Tuning an antibody Fv against SdhE

The starting design is an antibody Fv set against the FAD assembly factor SdhE from an unclassified Sandarakinorhabdus. Structures and binding outcomes alike are computed predictions, not measurements.

Target: MSHDHRLRRLNFRAWHRGTKEADLLIGGFATRYAAGWNDAELRWFEAILDEQDVDVMGWAFGTIAVPPAFQGPLMDDLKKLDYVAVAMR

Starting design: VH: EVQLVESGGGLVQPGGSLRLSCAASGFTFSSSYMHWVRQAPGKGLEWVSAIIKKGDGTYYADSVKGRFTISRDNSKNTLYLQMNSLRAEDTAVYYCARLSGDDDDDIIGMDVWGQGTLVTVSS VL: DIQMTQSPSSLSASVGDRVTITCQASQDLYGLLNWYQQKPGKAPKLLIYDIDELHTGVPSRFSGSGSGTDFTFTISSLQPEDIATYYCQQVLRTPYTFGQGTKVEIK

Here is the predicted structure of the unmutated complex.
Amino acid sequence: MSHDHRLRRLNFRAWHRGTKEADLLIGGFATRYAAGWNDAELRWFEAILDEQDVDVMGWAFGTIAVPPAFQGPLMDDLKKLDYVAVAMR
Amino acid sequence: EVQLVESGGGLVQPGGSLRLSCAASGFTFSSSYMHWVRQAPGKGLEWVSAIIKKGDGTYYADSVKGRFTISRDNSKNTLYLQMNSLRAEDTAVYYCARLSGDDDDDIIGMDVWGQGTLVTVSS
Amino acid sequence: DIQMTQSPSSLSASVGDRVTITCQASQDLYGLLNWYQQKPGKAPKLLIYDIDELHTGVPSRFSGSGSGTDFTFTISSLQPEDIATYYCQQVLRTPYTFGQGTKVEIK
């Protein structure tokens, strides 16, 4: 699977979580950051997409402790939430 | 063999209701994202609504939000659109469409469409 | 919402002519741009997905190109059976906005 095909599928999955709130957070995050990701970062986010949206959103808002497997700079970016306001436009 | 067939269109007065159905065959319906797209006479295509595979996530165009309800019955391979509080501007041919895009090999596009069903809302 | 601006609204060309239709998105689509053909009285038919990938059974005279927000659909040698209206569509996120369409006719 080419890098471009992987990004297109990833963006589709990110925007189709089933609720407006999860779509904006997860989709908005992908829209803001995913074009610049290397393979390890892509694998991290693909693993995020396999998690329950309530957990991912709780990690981003700081109401649920982040599992060690997901800690790192991309989780720090997810917690910024500044991409949500841009996605709403 | 892959097929979508809409039904339930007709003539209705403003404020009335109609329920559209879309029968699917020849593919795994429960694995597909399903959509309604409409086309007013002489006009372009307008996306109306979408529903995720399980049926518990729904999306609507602003023009129909609060009036239309999309649903699906995966045991019957059928997609529905309940249209309430119909207005003259809802007059259109309504198409159901499959959008694939969940699998690595899937096309992210509306690759299967029904023939359409006409809804006419006139006073 | 993502706006899609398609041009021209209509065109008329001779058999064998090269036809070009453009589509502009109000923001980057990350390659999630499709083209459809709709013949009079028929449902739309997917021609091109992912900007430039031909759907199964689509003749090679059809092609797509572009990136980011600017996209082009081309018919390299117009045939009589290509009389139709053509639509671009973004599928990045809902509402899955279509361009307004381009009606193609033969002189």
């Amino acid at each position: 699977m080419s890098h471009d095909h992987r990004l297109r599928r990833l963006n589709f999955r990110a925007w189709h979580r089933g609720t407006k709130e999860a779509d904006l957070l997860i989709g908005g995050f992908a829209t803001r950051y995913a074009a610049g990701w290397n393979d390890a970062e892509l694998r991290w986010f693909e693993a995020i997409l396999d998690e329950q949206d309530v957990d991912v959103m709780g990690w981003a808002f700081g109401t649920i402790a982040v599992p060690p497997a997901f800690q790192g700079p991309l989780m720090d970016d997810l917690k910024k939430l500044d991409y949500v306001a841009v996605a709403m436009r | 063999e892959v097929q979508l067939v809409e039904s339930g269109g007709g003539l209705v007065q403003p404020g009335g209701s109609l329920r559209l159905s879309c029968a699917a065959s020849g593919f795994t319906f429960s694995s597909s994202y399903m959509h309604w797209v409409r086309q007013a006479p002489g006009k372009g295509l307008e996306w109306v609504s979408a529903i995720i595979k399980k049926g518990d996530g729904t999306y609507y165009a602003d023009s129909v939000k609060g009036r239309f309800t999309i649903s699906r019955d995966n045991s019957k391979n059928t997609l529905y659109l309940q249209m309430n509080s119909l207005r003259a501007e809802d007059t259109a041919v309504y198409y159901c469409a499959r959008l694939s895009g969940d699998d690595d090999d899937d096309i992210i596009g509306m690759d299967v469409w029904g023939q359409g069903t006409l809804v006419t809302v006139s006073s | 919402d993502i706006q899609m601006t398609q041009s021209p609204s209509s065109l008329s060309a001779s058999v064998g002519d090269r036809v070009t239709i453009t589509c502009q998105a109000s923001q980057d689509l990350y390659g999630l741009l499709n083209w459809y053909q709709q013949k009079p009285g028929k449902a739309p038919k997917l021609l091109i997905y992912d900007i430039d990938e031909l759907h199964t059974g689509v003749p090679s005279r059809f092609s797509g190109s572009g990136s980011g927000t600017d996209f082009t659909f081309t018919i390299s040698s117009l045939q009589p059976e290509d009389i139709a209206t053509y639509y671009c569509q973004q599928v990045l996120r809902t509402p899955y906005t279509f361009g307004q369409g381009t009606k193609v006719e033969i002189k």

Numbering runs sequentially along each chain. Binder residues carry VH or VL; unprefixed residues are the target's.

The Fv sits over an early helix of the target and the loop after it. VH Y33, VH L99 and VH I108 gather around F12, while VL D50 and VH D102 form salt bridges with R8 and R9 respectively. VL L92 and VL R93 lie against W15, VL Y96 hydrogen-bonds to H16, and VH Y59 reaches G18 and D23. Each variant is built on the incumbent, the best design so far.

1. The VL V91->S variant is predicted to bind far better than the starting design. In CDR-L3, valine only grazes F12, and serine grazes F12 and H16. Nearby, VL L32 gains contact with F12, VL R93 hydrogen-bonds to the A87 backbone, and VH D102 reaches R13. The smaller side chain may let its neighbours settle against the target. This variant becomes the incumbent.

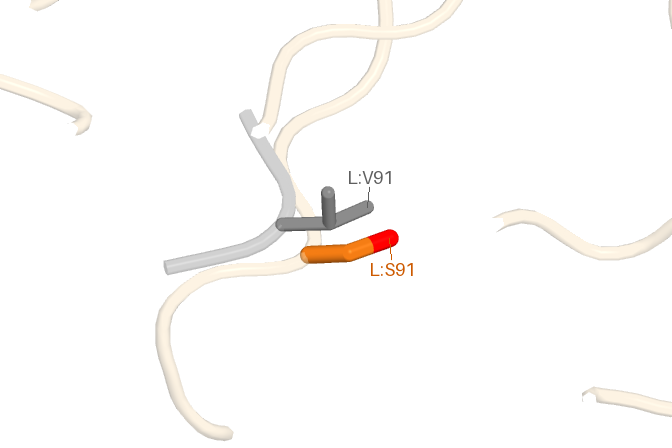
VL V91->S, with the old side chain gray and the new one orange; target residues, blue in the close-ups, are too distant to appear here. Each close-up shows one of several predicted models, with close polar atoms joined by dashes; the text goes by what most predictions agree on, which may be fewer bonds.

2. Against the incumbent, VH G57->R with VH L99->Q is predicted to make a much poorer binder. The CDR-H2 glycine skims G18 and the CDR-H3 leucine rests on F12, but the variant cannot be placed reliably. Crowding the target loop or putting an amide against a phenyl ring could each be responsible.

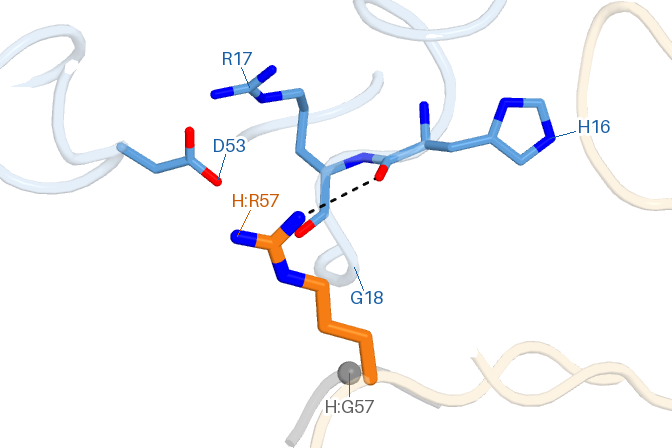
VH G57->R near target H16, R17 and G18.

3. With VH G57->N and VL R93->W, the modelled grip loosens sharply. The CDR-L3 arginine lies along W15 and bonds to the A87 backbone, a reach that rigid tryptophan may not match. Without a trustworthy structure, the new contacts are unknown.

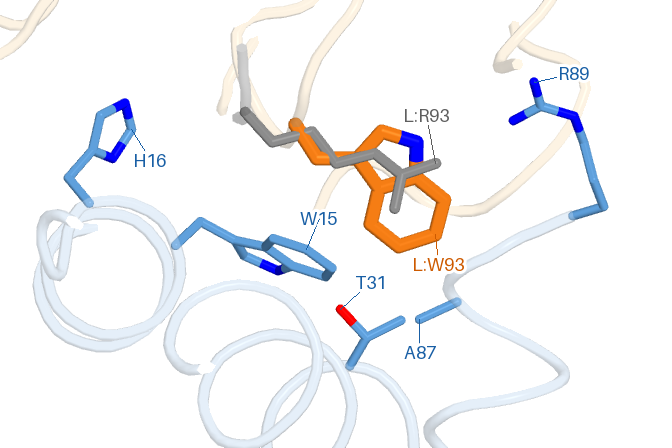
VL R93->W with target W15, H16, A87 and R89.

4. The variant carrying VH G101->N and VL D50->P underperforms the incumbent in predicted binding. Proline in CDR-L2 still touches R8 but cannot keep the salt bridge, a plausible cost. In CDR-H3, asparagine loses glycine's faint contact with F12, and a new salt bridge from VH D105 to R9 does not rescue the pair.

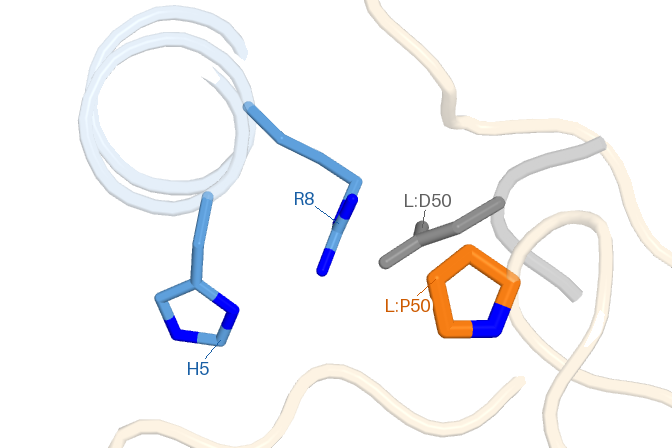
VL D50->P with target H5 and R8.

5. VH Y59->Q with VH D104->Y is expected to leave the Fv a far weaker binder. The original CDR-H2 tyrosine hydrogen-bonds to D23 and the backbones of R17 and G18, while the aspartate meets M1 and H5. No dependable complex emerges, so removal of the tyrosine is only a suspect.

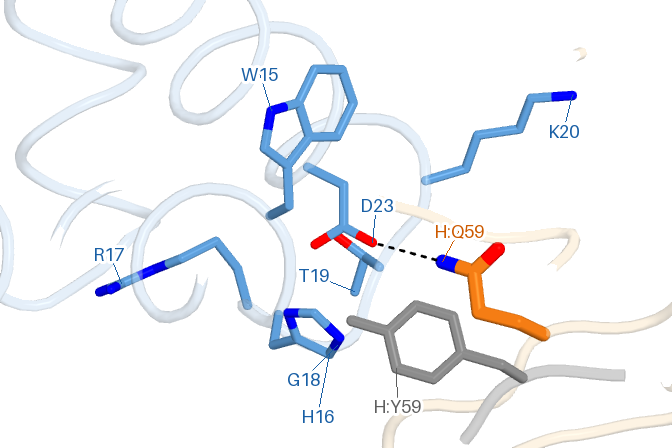
VH Y59->Q with target R17, G18 and D23.

6. With VH D103->E and VH I108->F, both in CDR-H3, the predicted grip tightens. Phenylalanine keeps isoleucine's contacts with R9 and F12 and adds R8; a flat ring suits both an aromatic partner and arginine side chains. Glutamate gives up a backbone hydrogen bond to R9, but VH D106 now forms a salt bridge there and bonds to H5. Neither mutation is isolated, and both enter the incumbent.

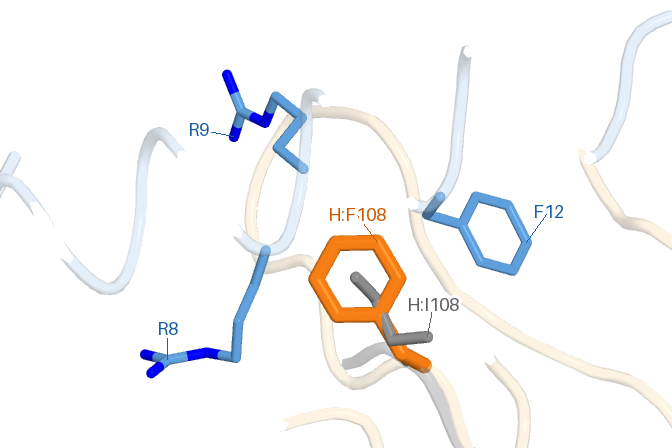
VH I108->F with target R8, R9 and F12.

7. Predicted binding of the VH F108->L, VL R93->L variant falls far below the incumbent's. The VH leucine keeps R9 and F12 but loses R8. The VL leucine keeps W15 but cannot hydrogen-bond to A87. Hydrophobic contact alone seems not to replace what the ring and the arginine together supply.

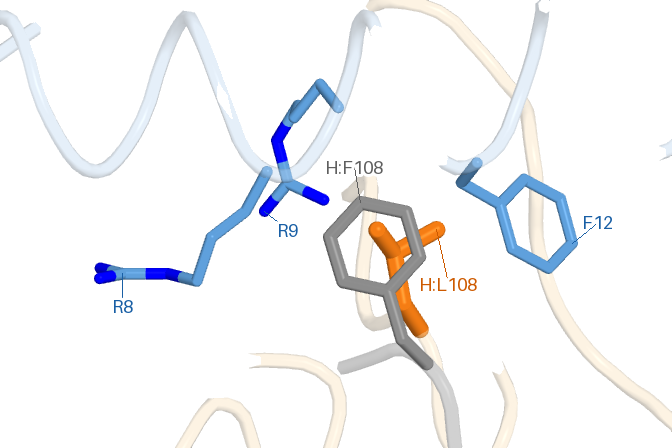
VH F108->L with target R8, R9 and F12.

8. VH G57->M with VL L92->I is predicted to give a much poorer binder. The CDR-L3 leucine touches N11 and W15, and the variant's placement is too uncertain to compare. Every replacement of VH G57 so far has left the complex uncertain, suggesting little tolerance for a side chain there, though none is tested alone.

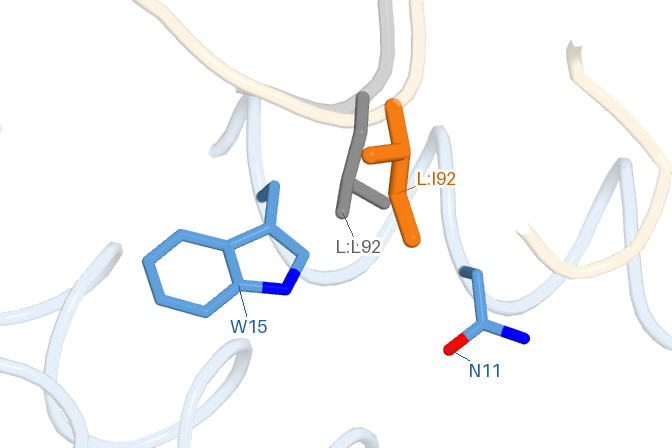
VL L92->I with target N11 and W15.

9. With VH I52->Q and VH M110->L, the computed grip neither tightens nor loosens appreciably. Glutamine in CDR-H2 retains the G18 contact and adds a hydrogen bond to the H16 backbone, while VH position 110 has no consistent target contact either way. Losses elsewhere, including VL Y96 resting against H16, may offset the gain. The incumbent stays.

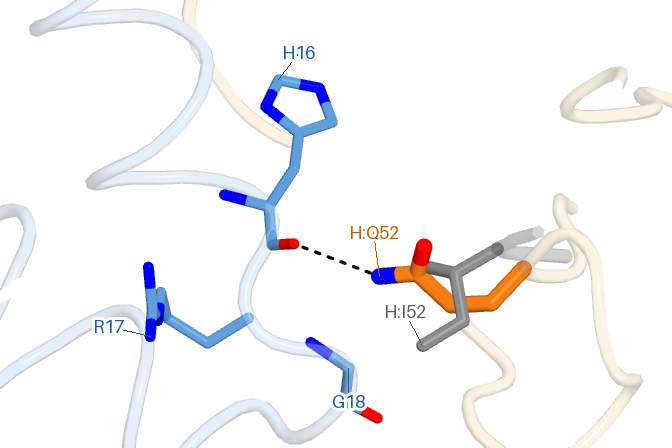
VH I52->Q with target H16, R17 and G18.

10. The VH Y59->H, VL L32->E variant is predicted to trail the incumbent badly. Histidine keeps the D23 hydrogen bond but loses those to the R17 and G18 backbones, perhaps because it is shorter. Glutamate in CDR-L1 trades leucine's F12 contact for a salt bridge with R8. A new charge pair evidently does not guarantee a better interface.

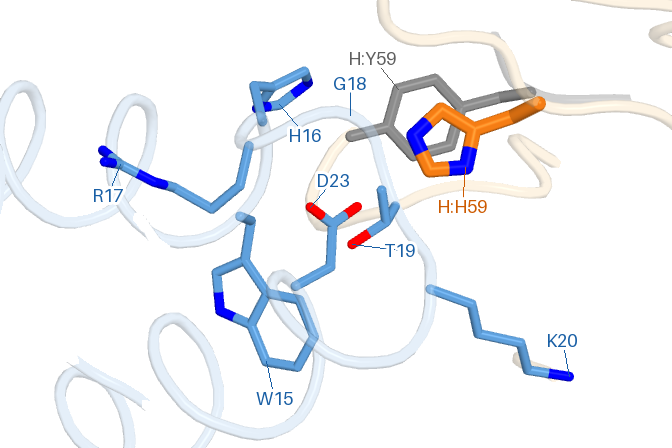
VH Y59->H with target R17, G18 and D23.

11. VH D105->T with VL Y30->L is predicted to make the Fv a better binder. Leucine in CDR-L1 keeps the N11 contact and nestles against T31, where tyrosine made a backbone hydrogen bond. VH position 105 has no lasting target contact before or after, yet nearby VH D102 gains a backbone hydrogen bond to R9 and a salt bridge with R13. Snugger packing or a resettled acidic loop might explain the gain, which comes despite VH F108 losing R8. Both mutations join the incumbent.

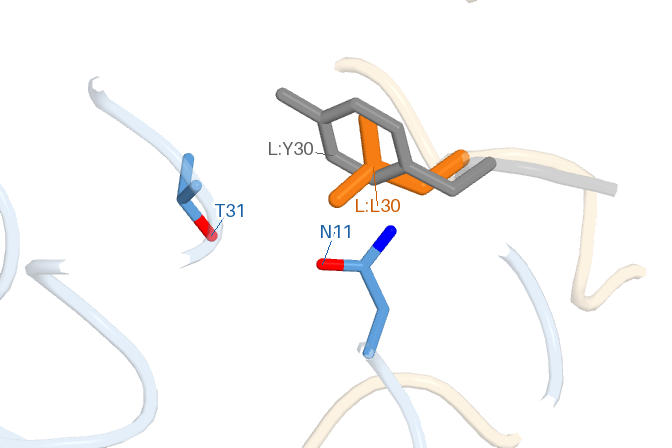
VL Y30->L with target N11 and T31.

12. With VH Y59->H and VL L30->G, the expected grip loosens greatly. Histidine now just brushes D23, without tyrosine's hydrogen bonds. Glycine bonds to N11 through its backbone but has no side chain to lay against N11 and T31. VH D102 also loses contacts with R9 and R13, so the damage appears widespread.

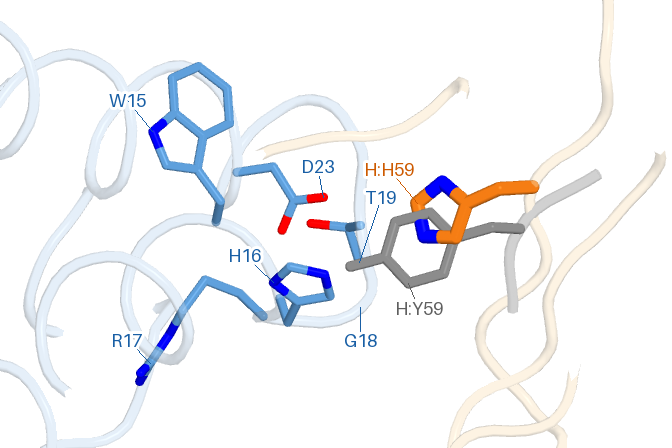
VH Y59->H with target R17, G18 and D23.

13. The VH E103->T, VL L92->P variant falls well short of the incumbent in modelled binding. Threonine, like glutamate, hardly reaches R9. Proline only skims W15 and H16, where leucine sat firmly on W15, and VL L30 loses T31. Poorer cover of the tryptophan seems the likelier cause.

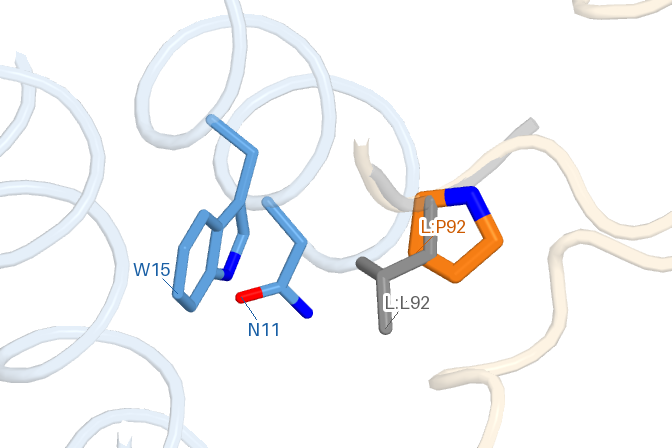
VL L92->P with target N11 and W15.

14. VL L32->Y with VL P95->T is predicted to leave a much weaker binder. Tyrosine gives up F12 to contact R8 and N11, hydrogen-bonding to the R8 backbone, while VH D102 loses R13. As in variant 10, VL position 32 leaves F12, which may be costly. VL position 95 stays clear of the target, though losing proline could reshape CDR-L3.

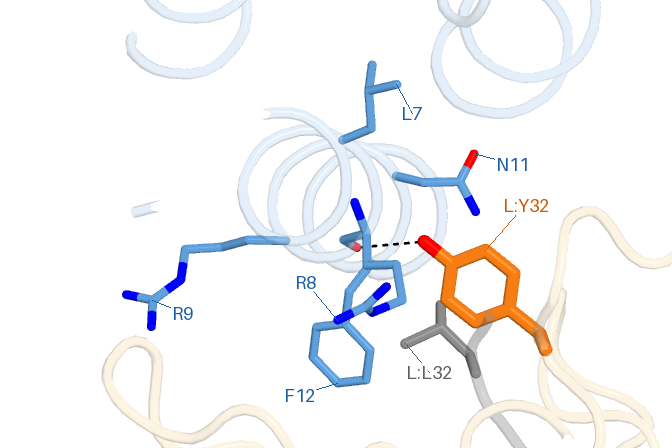
VL L32->Y with target R8, N11 and F12.

15. With VH Y59->E and VH F108->V, the predicted grip slackens severely. Glutamate finds a salt bridge with K20, but loses tyrosine's hydrogen bonds and puts negative charge beside D23. The smaller valine keeps F12 but no longer reaches R9. Both changes plausibly contribute.

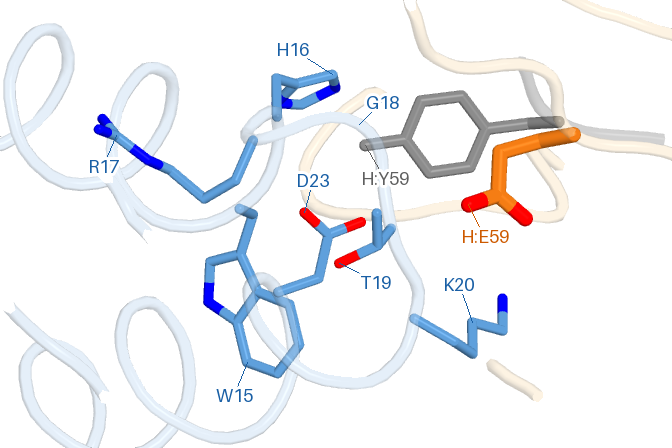
VH Y59->E with target G18, K20 and D23.

16. The VH Y59->R, VH L99->P variant is computed to bind far worse than the incumbent. Arginine might in principle pair with D23, but no credible placement emerges. The pair removes both the tyrosine at the target loop and a leucine against F12, and proline may also distort CDR-H3.

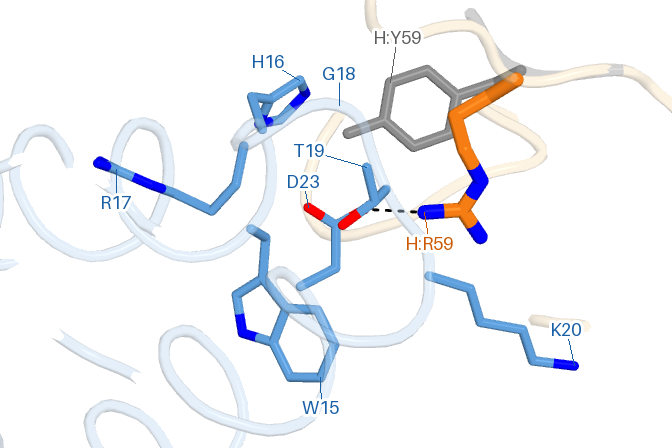
VH Y59->R with target R17, G18 and D23.

The best design overall is variant 11, carrying VL V91->S, VL Y30->L, VH D103->E, VH D105->T and VH I108->F. Its interface is modelled with confidence, and it is predicted to bind far better than the start.

Final design: VH: EVQLVESGGGLVQPGGSLRLSCAASGFTFSSSYMHWVRQAPGKGLEWVSAIIKKGDGTYYADSVKGRFTISRDNSKNTLYLQMNSLRAEDTAVYYCARLSGDEDTDIFGMDVWGQGTLVTVSS VL: DIQMTQSPSSLSASVGDRVTITCQASQDLLGLLNWYQQKPGKAPKLLIYDIDELHTGVPSRFSGSGSGTDFTFTISSLQPEDIATYYCQQSLRTPYTFGQGTKVEIK

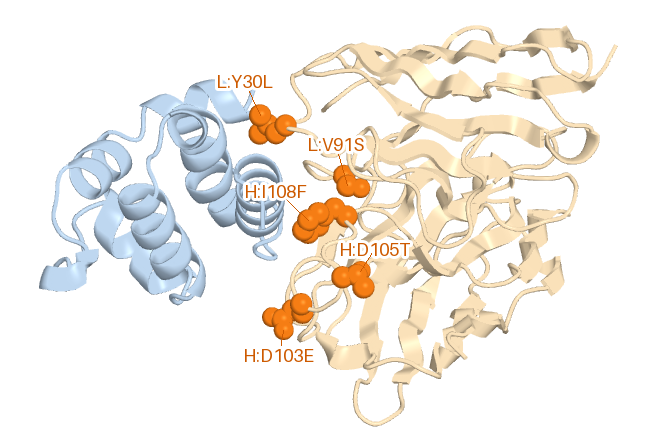
The final complex, with the target pale blue, the binder pale orange and side chains that differ from the start as orange spheres.

What does this target want? The predictions favor hydrophobic and aromatic cover for F12, from VH Y33, VH L99, VH F108 and VL L32, with a small serine nearby at VL 91. They favor acids at VL 50, VH 102 and VH 106 facing R8, R13 and R9 respectively. Leucines suit VL 30 against N11 and T31, and VL 92 against W15, beside an arginine at VL 93 that also reaches A87. Along the target loop, they favor keeping VL Y96 at H16 and VH Y59 at R17, G18 and D23.

They disfavor replacing VH Y59, adding a side chain at VH 57, shrinking VH F108, placing prolines at contact positions, and trading F12 packing for polar contacts with R8. Only VL V91->S is tested alone, so the other preferences are inferred from paired mutations and modelled contacts.